Nanobody mutations against a Marinibacterium chemoreceptor zinc-binding domain

The target was a chemoreceptor zinc-binding domain-containing protein from Marinibacterium profundimaris, and the sequence used may be just one domain of it.

Target sequence: MNDAAPADLPPDTSILRAGIEDALADHNAMKQRLRNATRGGLLPGPALAISSEDTCRFGRWLQRLKQLPAIARSPHFRAVVTAHGALHRAAGHVARLIEDGQRDRATEELDGEAYRGAAGVLIAELEAWQRSL

The binder was a nanobody (VHH) of 122 residues.

Starting sequence: QVQLVESGGGLVQPGGSLRLSCAASGFTISSSLMGWYRQAPGKQRELVARFWGSLFTKYADSVKGRFTISGDNAKNTVYLQMNSLKPEDTAVYYCNAISLLFYVDPDNYNYWGQGTQVTVSS

In silico complex, binder last:
Amino acid sequence: MNDAAPADLPPDTSILRAGIEDALADHNAMKQRLRNATRGGLLPGPALAISSEDTCRFGRWLQRLKQLPAIARSPHFRAVVTAHGALHRAAGHVARLIEDGQRDRATEELDGEAYRGAAGVLIAELEAWQRSL
Amino acid sequence: QVQLVESGGGLVQPGGSLRLSCAASGFTISSSLMGWYRQAPGKQRELVARFWGSLFTKYADSVKGRFTISGDNAKNTVYLQMNSLKPEDTAVYYCNAISLLFYVDPDNYNYWGQGTQVTVSS
């Protein structure tokens, strides 16, 4: 029939809210795995990989979203990107201490301001971003 | 299986028009950043137009006012209307889709069509 008919093409913005919920769950799970590793459990990967925000699926998702200027310019999005990077650097430091056999220091770092601060900012900014959608 | 099937390319004279189509399957265009790129011989592939529905649209400066990207959710198809074509528009045009879903295969979220040739010459 008419393959040229004009159509309103609404984007499916519900995928943004869903992705934020999944990101919160992923980073809570990462914290739990790091906590278990401070107690003798296995690390979820090498410390170098854990320290890289570009290798997790949330980090890769953020890179895809940066191609949308309205999202990339959002103060909430920018704060999420910054806090996510800081969280991964703190997580990588915890993981390095575990690899080096320094589990007591790793516990102190996981409970320390660098990790808790970055995680707290990330959670708060993800929740604020979700409310703004 | 994700597929992007392009059609509508061809040979036109300067000042002419063409409409490219990109039929998508295996995903929905409403949850993806859809776009058109082009590559002329000896040049890097360049963005022509991208959009995520009414929320975001971007055009290359060289095509603004002449080209229009659009879509049809019911047909899961993206279009590029190209008007006032110039010899500089001669290139292979590629449809591109980047999934905006959180859960994607890390090696399989960015899809390209095979390309369709557009040639603008007297």

Residues are numbered sequentially along each chain, without an antibody numbering scheme. The site on the target comprised its proline-rich N-terminal segment, the helix running through Ile15 and Asp22, and a helical stretch from around Arg57 to Ile71. It mixed hydrophobic side chains, including Leu16, Trp61 and Leu68, with acidic and basic ones.

All structures and effects on binding described here came from a model's predictions of the interface, and none was measured. Each step applied mutations to the working design, meaning the best so far, and was compared with it.

Step 1. Leu101Asn reduced predicted binding. In the starting design, this CDR3 leucine lay against the target's Ile15 and made a backbone hydrogen bond with its Arg64. The variant could not be placed reliably on the target. Asparagine is of similar size but polar, so the lost hydrophobic contact may have mattered in this version of the loop. The mutation was dropped.

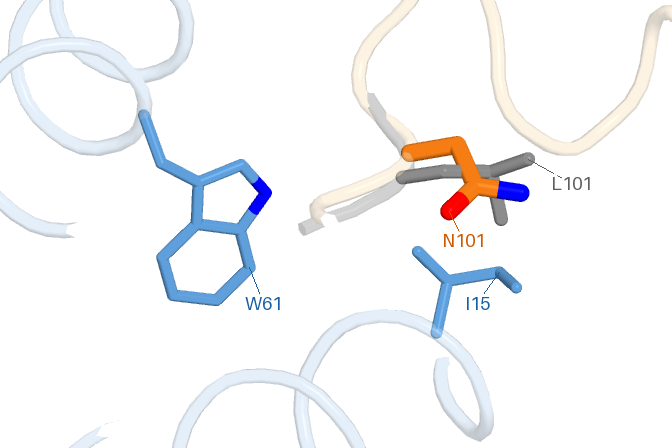
Leu101Asn beside target Ile15 and Trp61, with the old side chain in gray, the new one in orange and target residues in blue. Throughout, dashed lines are the polar contacts of just the one model drawn; the description keeps to bonds found in a majority of the models.

Step 2. With Leu101Asn/Phe102Pro, predicted binding was also reduced. The binder's Phe102 had covered a broad patch of the target, from Gly19, Asp22, Ala23 and Asp26 on one helix to Arg57, Phe58 and Trp61 on the other. Proline offers much less surface and restricts the backbone. No dependable model of the complex emerged, and the starting design stayed in place.

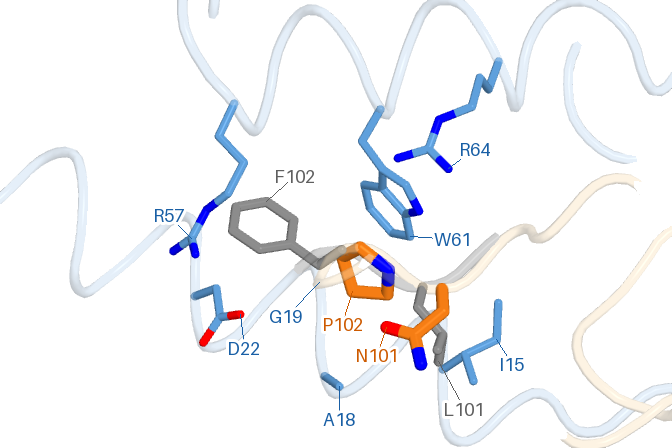
Leu101Asn/Phe102Pro with target residues including Ile15, Gly19, Asp22 and Trp61.

Step 3. Leu101Asn/Tyr103Arg reduced predicted binding. The binder's Tyr103 had rested against target Asp22 and Arg57, where an arginine would meet both an opposite and a like charge. The variant's position on the target was too uncertain to show which prevailed. Since Leu101Asn had been unfavorable alone, the result said little about Arg103, and neither mutation was kept.

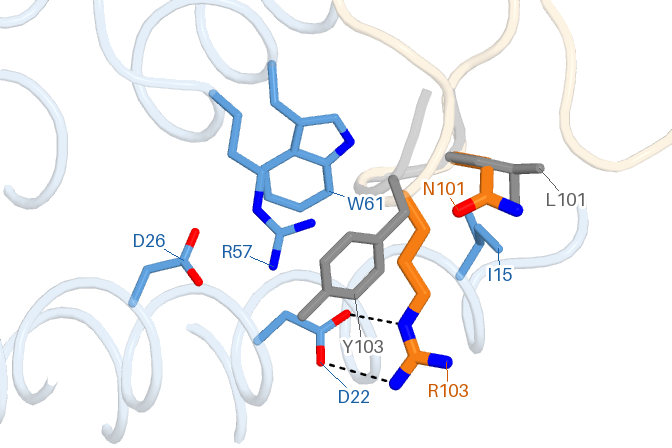
Leu101Asn/Tyr103Arg near target Ile15, Asp22, Asp26 and Arg57.

Step 4. Ile29Phe/Ser31Gly/Leu33Asn, all in CDR1, greatly reduced predicted binding. The original residues had touched the target's Leu9, Ile15 and Gln67, respectively. The mutations added bulk at the first position, removed the side chain at the second and made the third polar. With no reliable arrangement of the complex, their effects could not be separated, and the set was discarded.

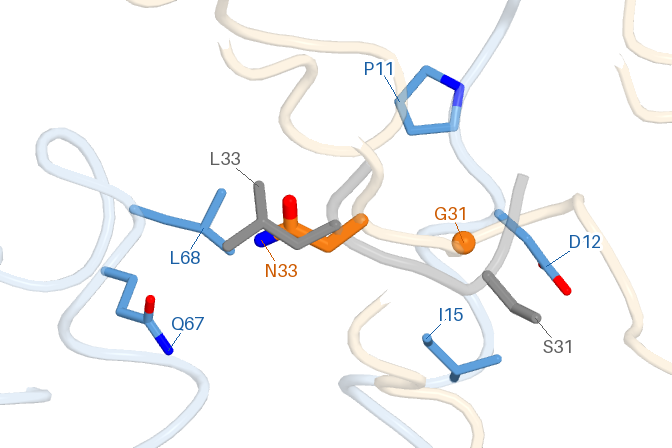
Ser31Gly and Leu33Asn, overlaid on the earlier design's pose, near target Asp12, Ile15, Gln67 and Leu68.

Step 5. Thr57Ile/Tyr103Arg greatly improved predicted binding. Where Tyr103 had only rested against the target, Arg103 formed salt bridges with Asp22 and Asp26, although it also came close to the positive charge of target Arg57. The binder's position 57, in CDR2, had no consistent target contact as either threonine or isoleucine. Elsewhere, binder Leu33 gained contact with target Leu68. Charge pairing with the acidic helix face was a plausible explanation, but this step did not isolate it. The double mutant became the working design.

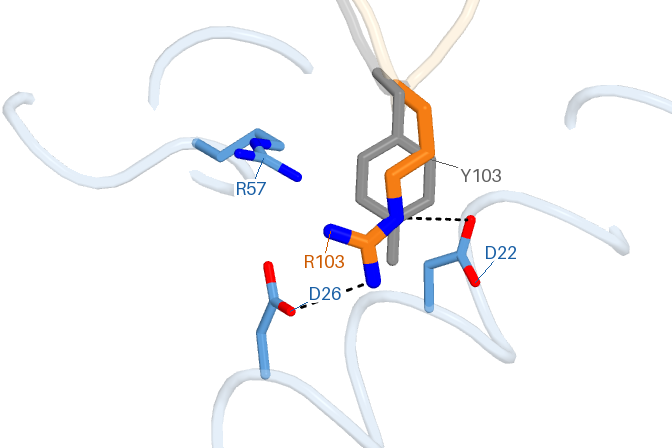
Tyr103Arg among target Asp22, Asp26 and Arg57.

Step 6. Ser99Asp/Leu101Asn/Phe102Pro improved predicted binding. Binder Asp99 and Asn101 both preserved backbone hydrogen bonds with target Arg64, though position 101 lost its packing on Ile15. Pro102 gave up much of the phenylalanine's patch and settled against target Ile15, Ala18, Gly19 and Trp61. Binder Arg103 no longer sat close to target Arg57. In CDR2, Phe51 and Ile57 reached the target's Pro6 and Asp3, while Arg50 lost its hydrogen bond to Gln67.

Two of these mutations had been unfavorable together in step 2, so their effect evidently depended on context, which now included Ile57, Asp99 and Arg103. Proline may have taken over the covering of target Ile15, and an aspartate near target Arg64 may have helped electrostatically. All three mutations were carried forward.

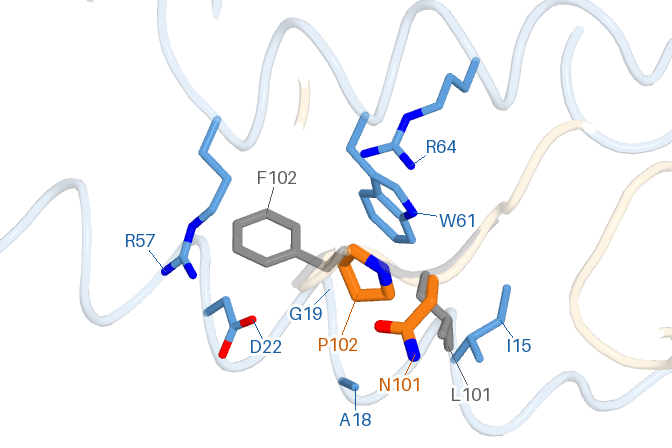
Leu101Asn and Phe102Pro with target Ile15, Ala18, Gly19, Trp61 and Arg64.

Step 7. Tyr109Phe left predicted binding essentially unchanged. Both rings lay against target Arg64 from this position at the end of CDR3, which suggested that the tyrosine hydroxyl contributed little. The working design kept Tyr109.

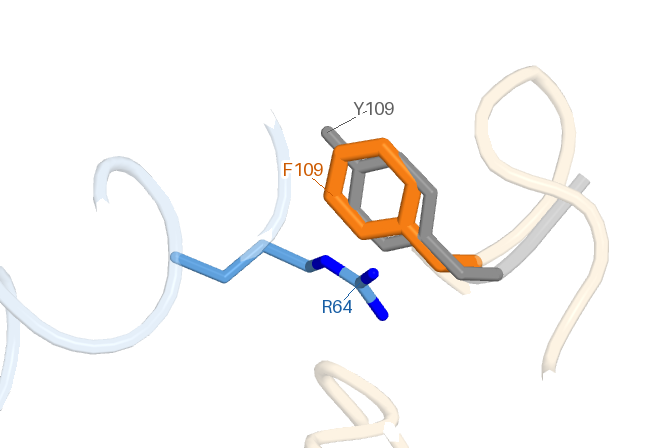
Tyr109Phe next to target Arg64.

Step 8. Predicted binding was sharply reduced by Gly53Met. This CDR2 glycine had only grazed the target's Pro6, Leu9 and Pro11. Methionine packed against Pro11, but binder Ser30 lost its backbone hydrogen bond with target Asp12, and Trp52 and Phe56 lost contact with target Ile15 and Leu68, respectively. There was probably too little room for a large side chain without displacing its neighbors. Glycine was retained.

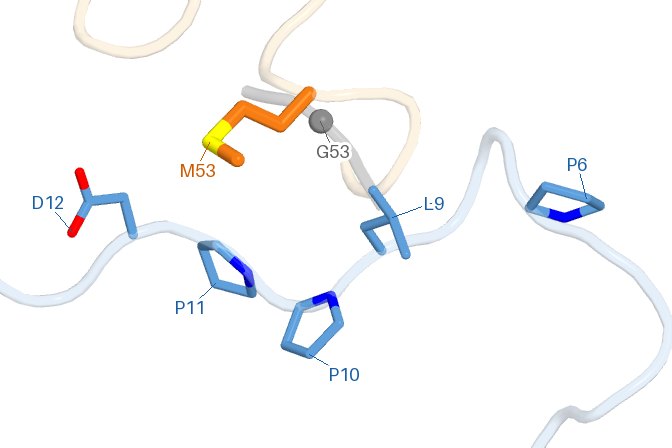
Gly53Met beside target Pro6, Leu9, Pro10, Pro11 and Asp12.

Step 9. Tyr59Ser reduced predicted binding. The tyrosine, at the far end of CDR2, had made only marginal contact with target Asp3, and serine made none consistently, yet the binder shifted on the target. Its Trp52 and Leu55 gained contact with target Leu9, while Phe51 lost Pro6 and Leu9, and Ser30 lost its backbone bond to Asp12. The ring may have supported the binder's own structure, since its direct contact hardly explained the effect. The mutation was not adopted.

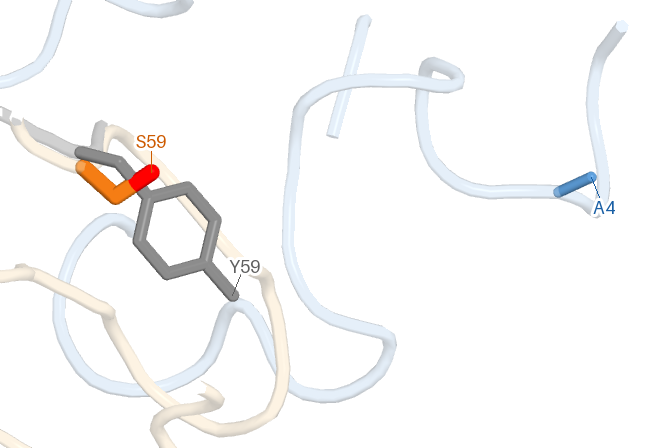
Tyr59Ser with target Ala4.

Step 10. The reversion Arg103Tyr reduced predicted binding. Tyrosine touched target Ala18 and Asp22 and hydrogen-bonded to the latter, but it gave up the arginine's salt bridge with Asp22. This single mutation isolated a benefit of Arg103 in the working design and suggested that the acidic patch favored a charged partner over a neutral donor. Arginine stayed.

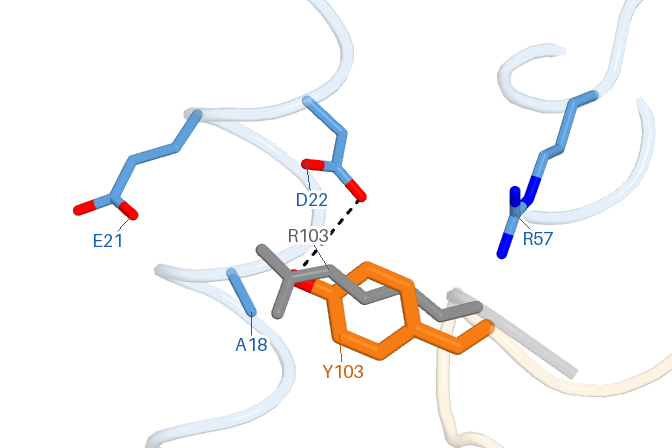
Arg103Tyr near target Ala18, Glu21, Asp22 and Arg57.

Step 11. Ile98Met improved predicted binding. Isoleucine, near the start of CDR3, had packed against target Arg64. Methionine kept that contact and extended to Gln67, although binder Leu100 stopped packing against Arg64. A longer, unbranched side chain apparently fitted better along these neighboring helix turns. Met98 entered the working design.

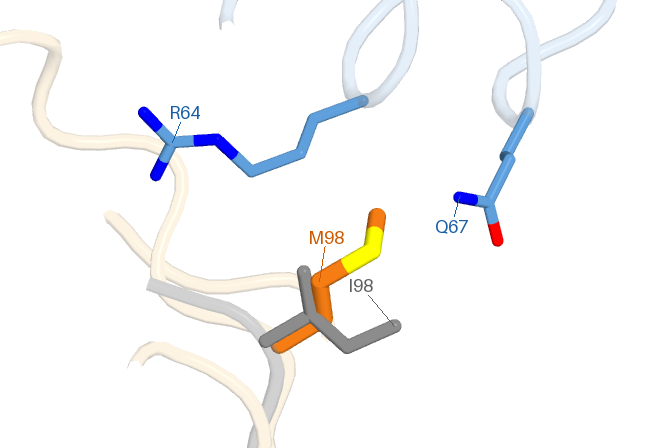
Ile98Met alongside target Arg64 and Gln67.

Step 12. Lys58Glu improved predicted binding as well. The CDR2 lysine had only brushed target Asp3, and glutamate had no consistent target contact. The gains lay elsewhere: the binder's framework Arg19 packed against target Met1 and formed a salt bridge with Asp3, and Ser54 added a backbone hydrogen bond with target Pro6. Reversing the charge may have steered Asp3 toward Arg19, letting the target's N-terminus settle along the framework. The mutation was carried forward.

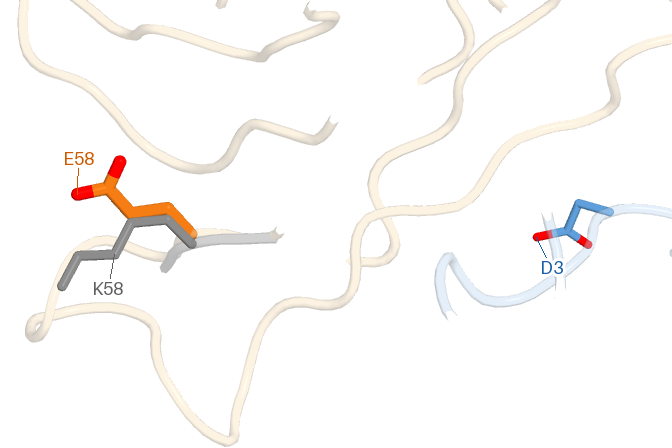
Lys58Glu with target Asp3.

Step 13. Leu100Met caused a large reduction in predicted binding. Both residues made a backbone hydrogen bond with target Trp61, but leucine packed against Leu68, whereas methionine lay against Arg64 and Leu65. CDR2 contacts rearranged too, with Trp52 losing target Pro11 and gaining Leu65. Binder Ser30 lost its bond to Asp12, and Arg19 its packing on Met1. Leucine's branched shape seemed to matter beyond its hydrophobicity, and it was retained.

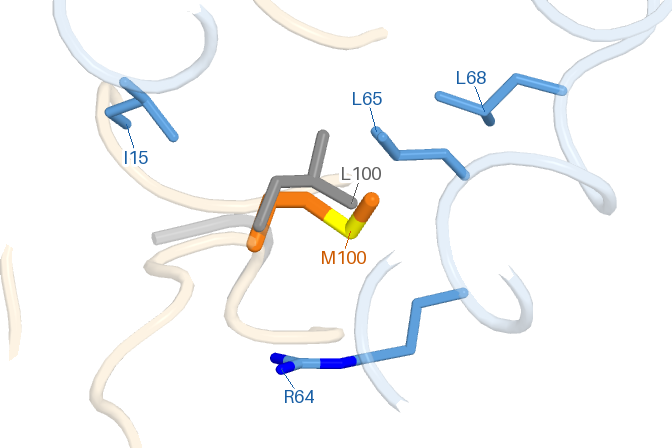
Leu100Met among target Ile15, Arg64, Leu65 and Leu68.

Step 14. For Gly53Ser/Asp99Arg/Leu100Arg, predicted binding was greatly reduced. The variant had no well-defined placement on the target, so any explanation rested on the old contacts. Serine added a side chain beside the target's N-terminal segment, Arg99 brought positive charge near target Arg64, and Arg100 replaced the leucine that had met target Leu68. Any of these could have been responsible, and none was kept.

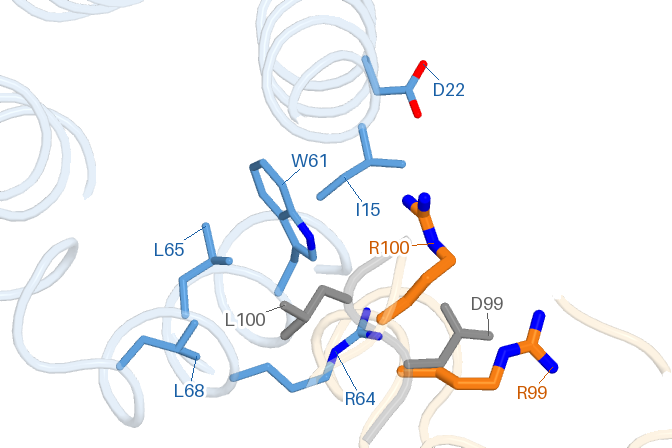
Asp99Arg and Leu100Arg, overlaid on the earlier design's pose, near target Trp61, Arg64, Leu65 and Leu68.

Step 15. Ser30Tyr/Asn101Asp/Val104Ile strongly reduced predicted binding. Binder Tyr30 kept the backbone bond with target Asp12 and added packing against it, while position 104 remained only marginally in touch with target Arg64. Asp101 kept the backbone bond to Arg64 but lost a contact with target Ile15 that Asn101 had by then acquired. Binder Arg19 also lost its packing on target Met1. A charge beside hydrophobic Ile15 may have been costly, though the mutations were not tested separately. The set was rejected.

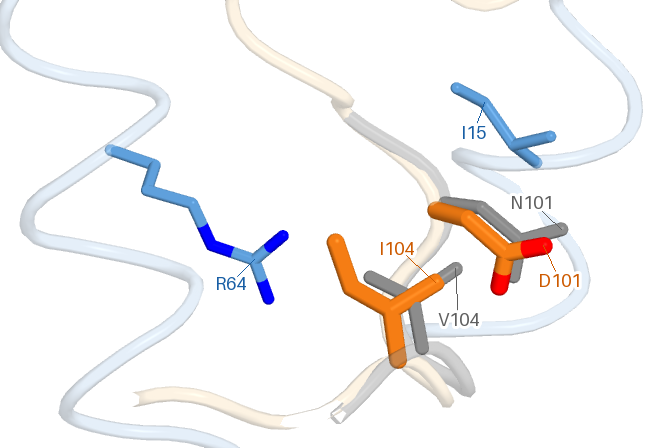
Asn101Asp and Val104Ile near target Ile15 and Arg64.

Step 16. Leu33Thr/Tyr109Arg greatly reduced predicted binding. Thr33 packed against target Leu68, which leucine by then only skimmed, and Arg109 still lay against target Arg64. Binder Arg50 and Leu55 gained contacts with target Gln67 and Thr13, while Ser31 lost Ile15. Replacing an aromatic ring with a like charge beside Arg64 was a possible cause, consistent with the tolerance of phenylalanine in step 7, but Thr33 could not be excluded. Both mutations were discarded.

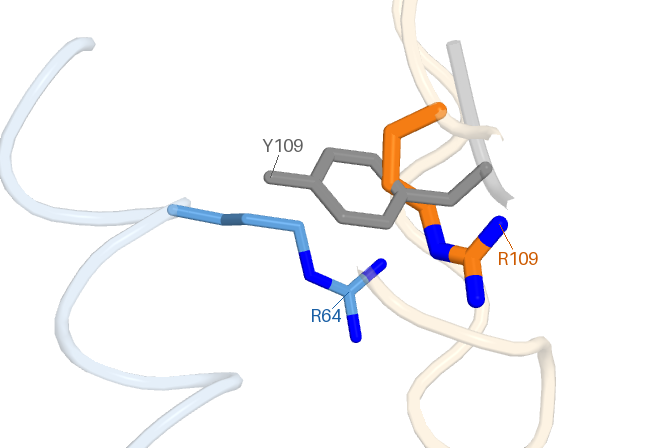
Tyr109Arg next to target Arg64.

Step 17. Trp52Met/Met98Gln/Arg103Tyr reduced predicted binding by a wide margin. The binder's Trp52 had spanned a hydrophobic patch formed by target Pro11, Ile15, Leu16, Leu68 and Ile71, which methionine would probably fill less well. Gln98 made the partner of target Arg64 and Gln67 polar, and Tyr103 repeated the unfavorable reversion of step 10. The complex could not be modelled with confidence, leaving each mutation's share unknown. The working design was kept.

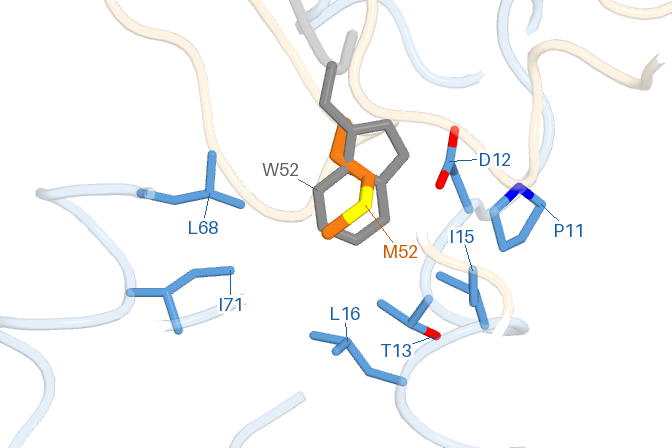
Trp52Met with target Pro11, Ile15, Leu16, Leu68 and Ile71.

Step 18. With Pro102Arg, predicted binding was greatly reduced. Arginine formed salt bridges with target Asp22 and Asp26 and kept contact with Gly19 and Trp61, but it lost proline's packing on Ile15 and Ala18 and approached the like charge of target Arg57. Binder Leu100 gained contact with target Leu65. The new salt bridges apparently did not make up for the repulsion, the lost packing or a less constrained loop. Proline was retained.

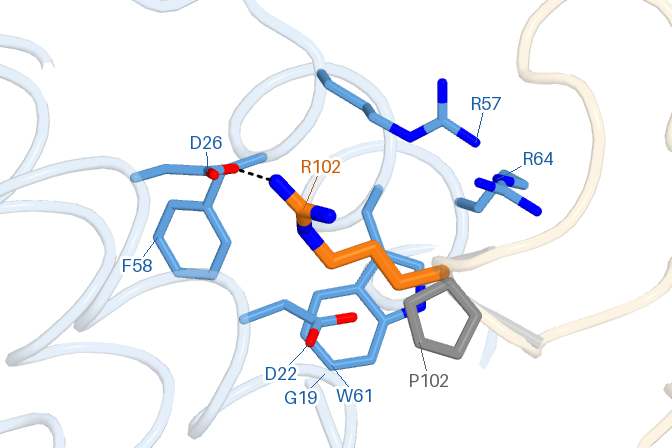
Pro102Arg among target Gly19, Asp22, Asp26, Arg57 and Trp61.

The best design overall was the one from step 12, carrying Thr57Ile/Lys58Glu/Ile98Met/Ser99Asp/Leu101Asn/Phe102Pro/Tyr103Arg. Its predicted binding was greatly improved over the start, and its interface was modelled with confidence.

Final sequence: QVQLVESGGGLVQPGGSLRLSCAASGFTISSSLMGWYRQAPGKQRELVARFWGSLFIEYADSVKGRFTISGDNAKNTVYLQMNSLKPEDTAVYYCNAMDLNPRVDPDNYNYWGQGTQVTVSS

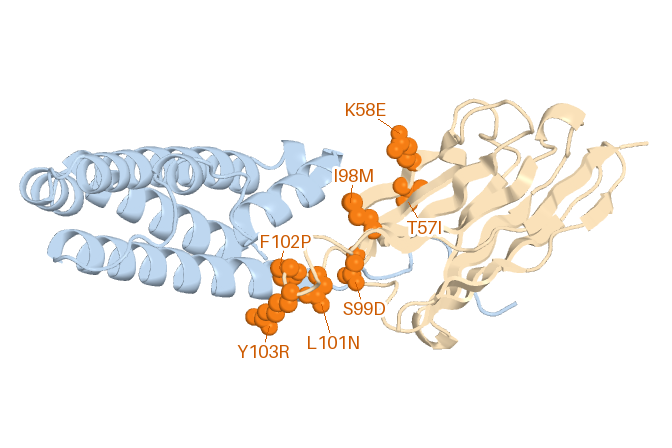
The final complex, with the target in pale blue, the binder in pale orange and side chains that differ from the start as orange spheres.

Against this target, the predictions favored hydrophobic packing between the helices, with charge pairing at the edges. Binder Trp52 and Leu100 both met target Leu68, and the large tryptophan ring also covered Ile15 and Leu16. Leucine was clearly preferred to methionine at position 100, whereas Trp52 was never tested alone. Along the target's Arg64, the favored residues were a flexible methionine at 98 and an aromatic ring at 109, with backbone hydrogen bonds from positions 99 and 101. Asp99, Asn101 and Pro102 helped as a set in a design that already had Ile57 and Arg103. Target Asp22 was best met by arginine at 103, and binder Asp107 paired with target Arg60.

The target's N-terminal segment was held by backbone bonds from binder Ser30, Ser54 and Gly71 and by the Arg19 salt bridge to Asp3. Here the predictions favored glycine at 53, glutamate at 58 and tyrosine at 59, though none had much direct contact. They argued against bulk at 53, arginine at 102 and asparagine at 101 in the original loop. Less certainly, because the mutations came in groups, they also disfavored a negative charge beside target Ile15 and added positive charge near target Arg64.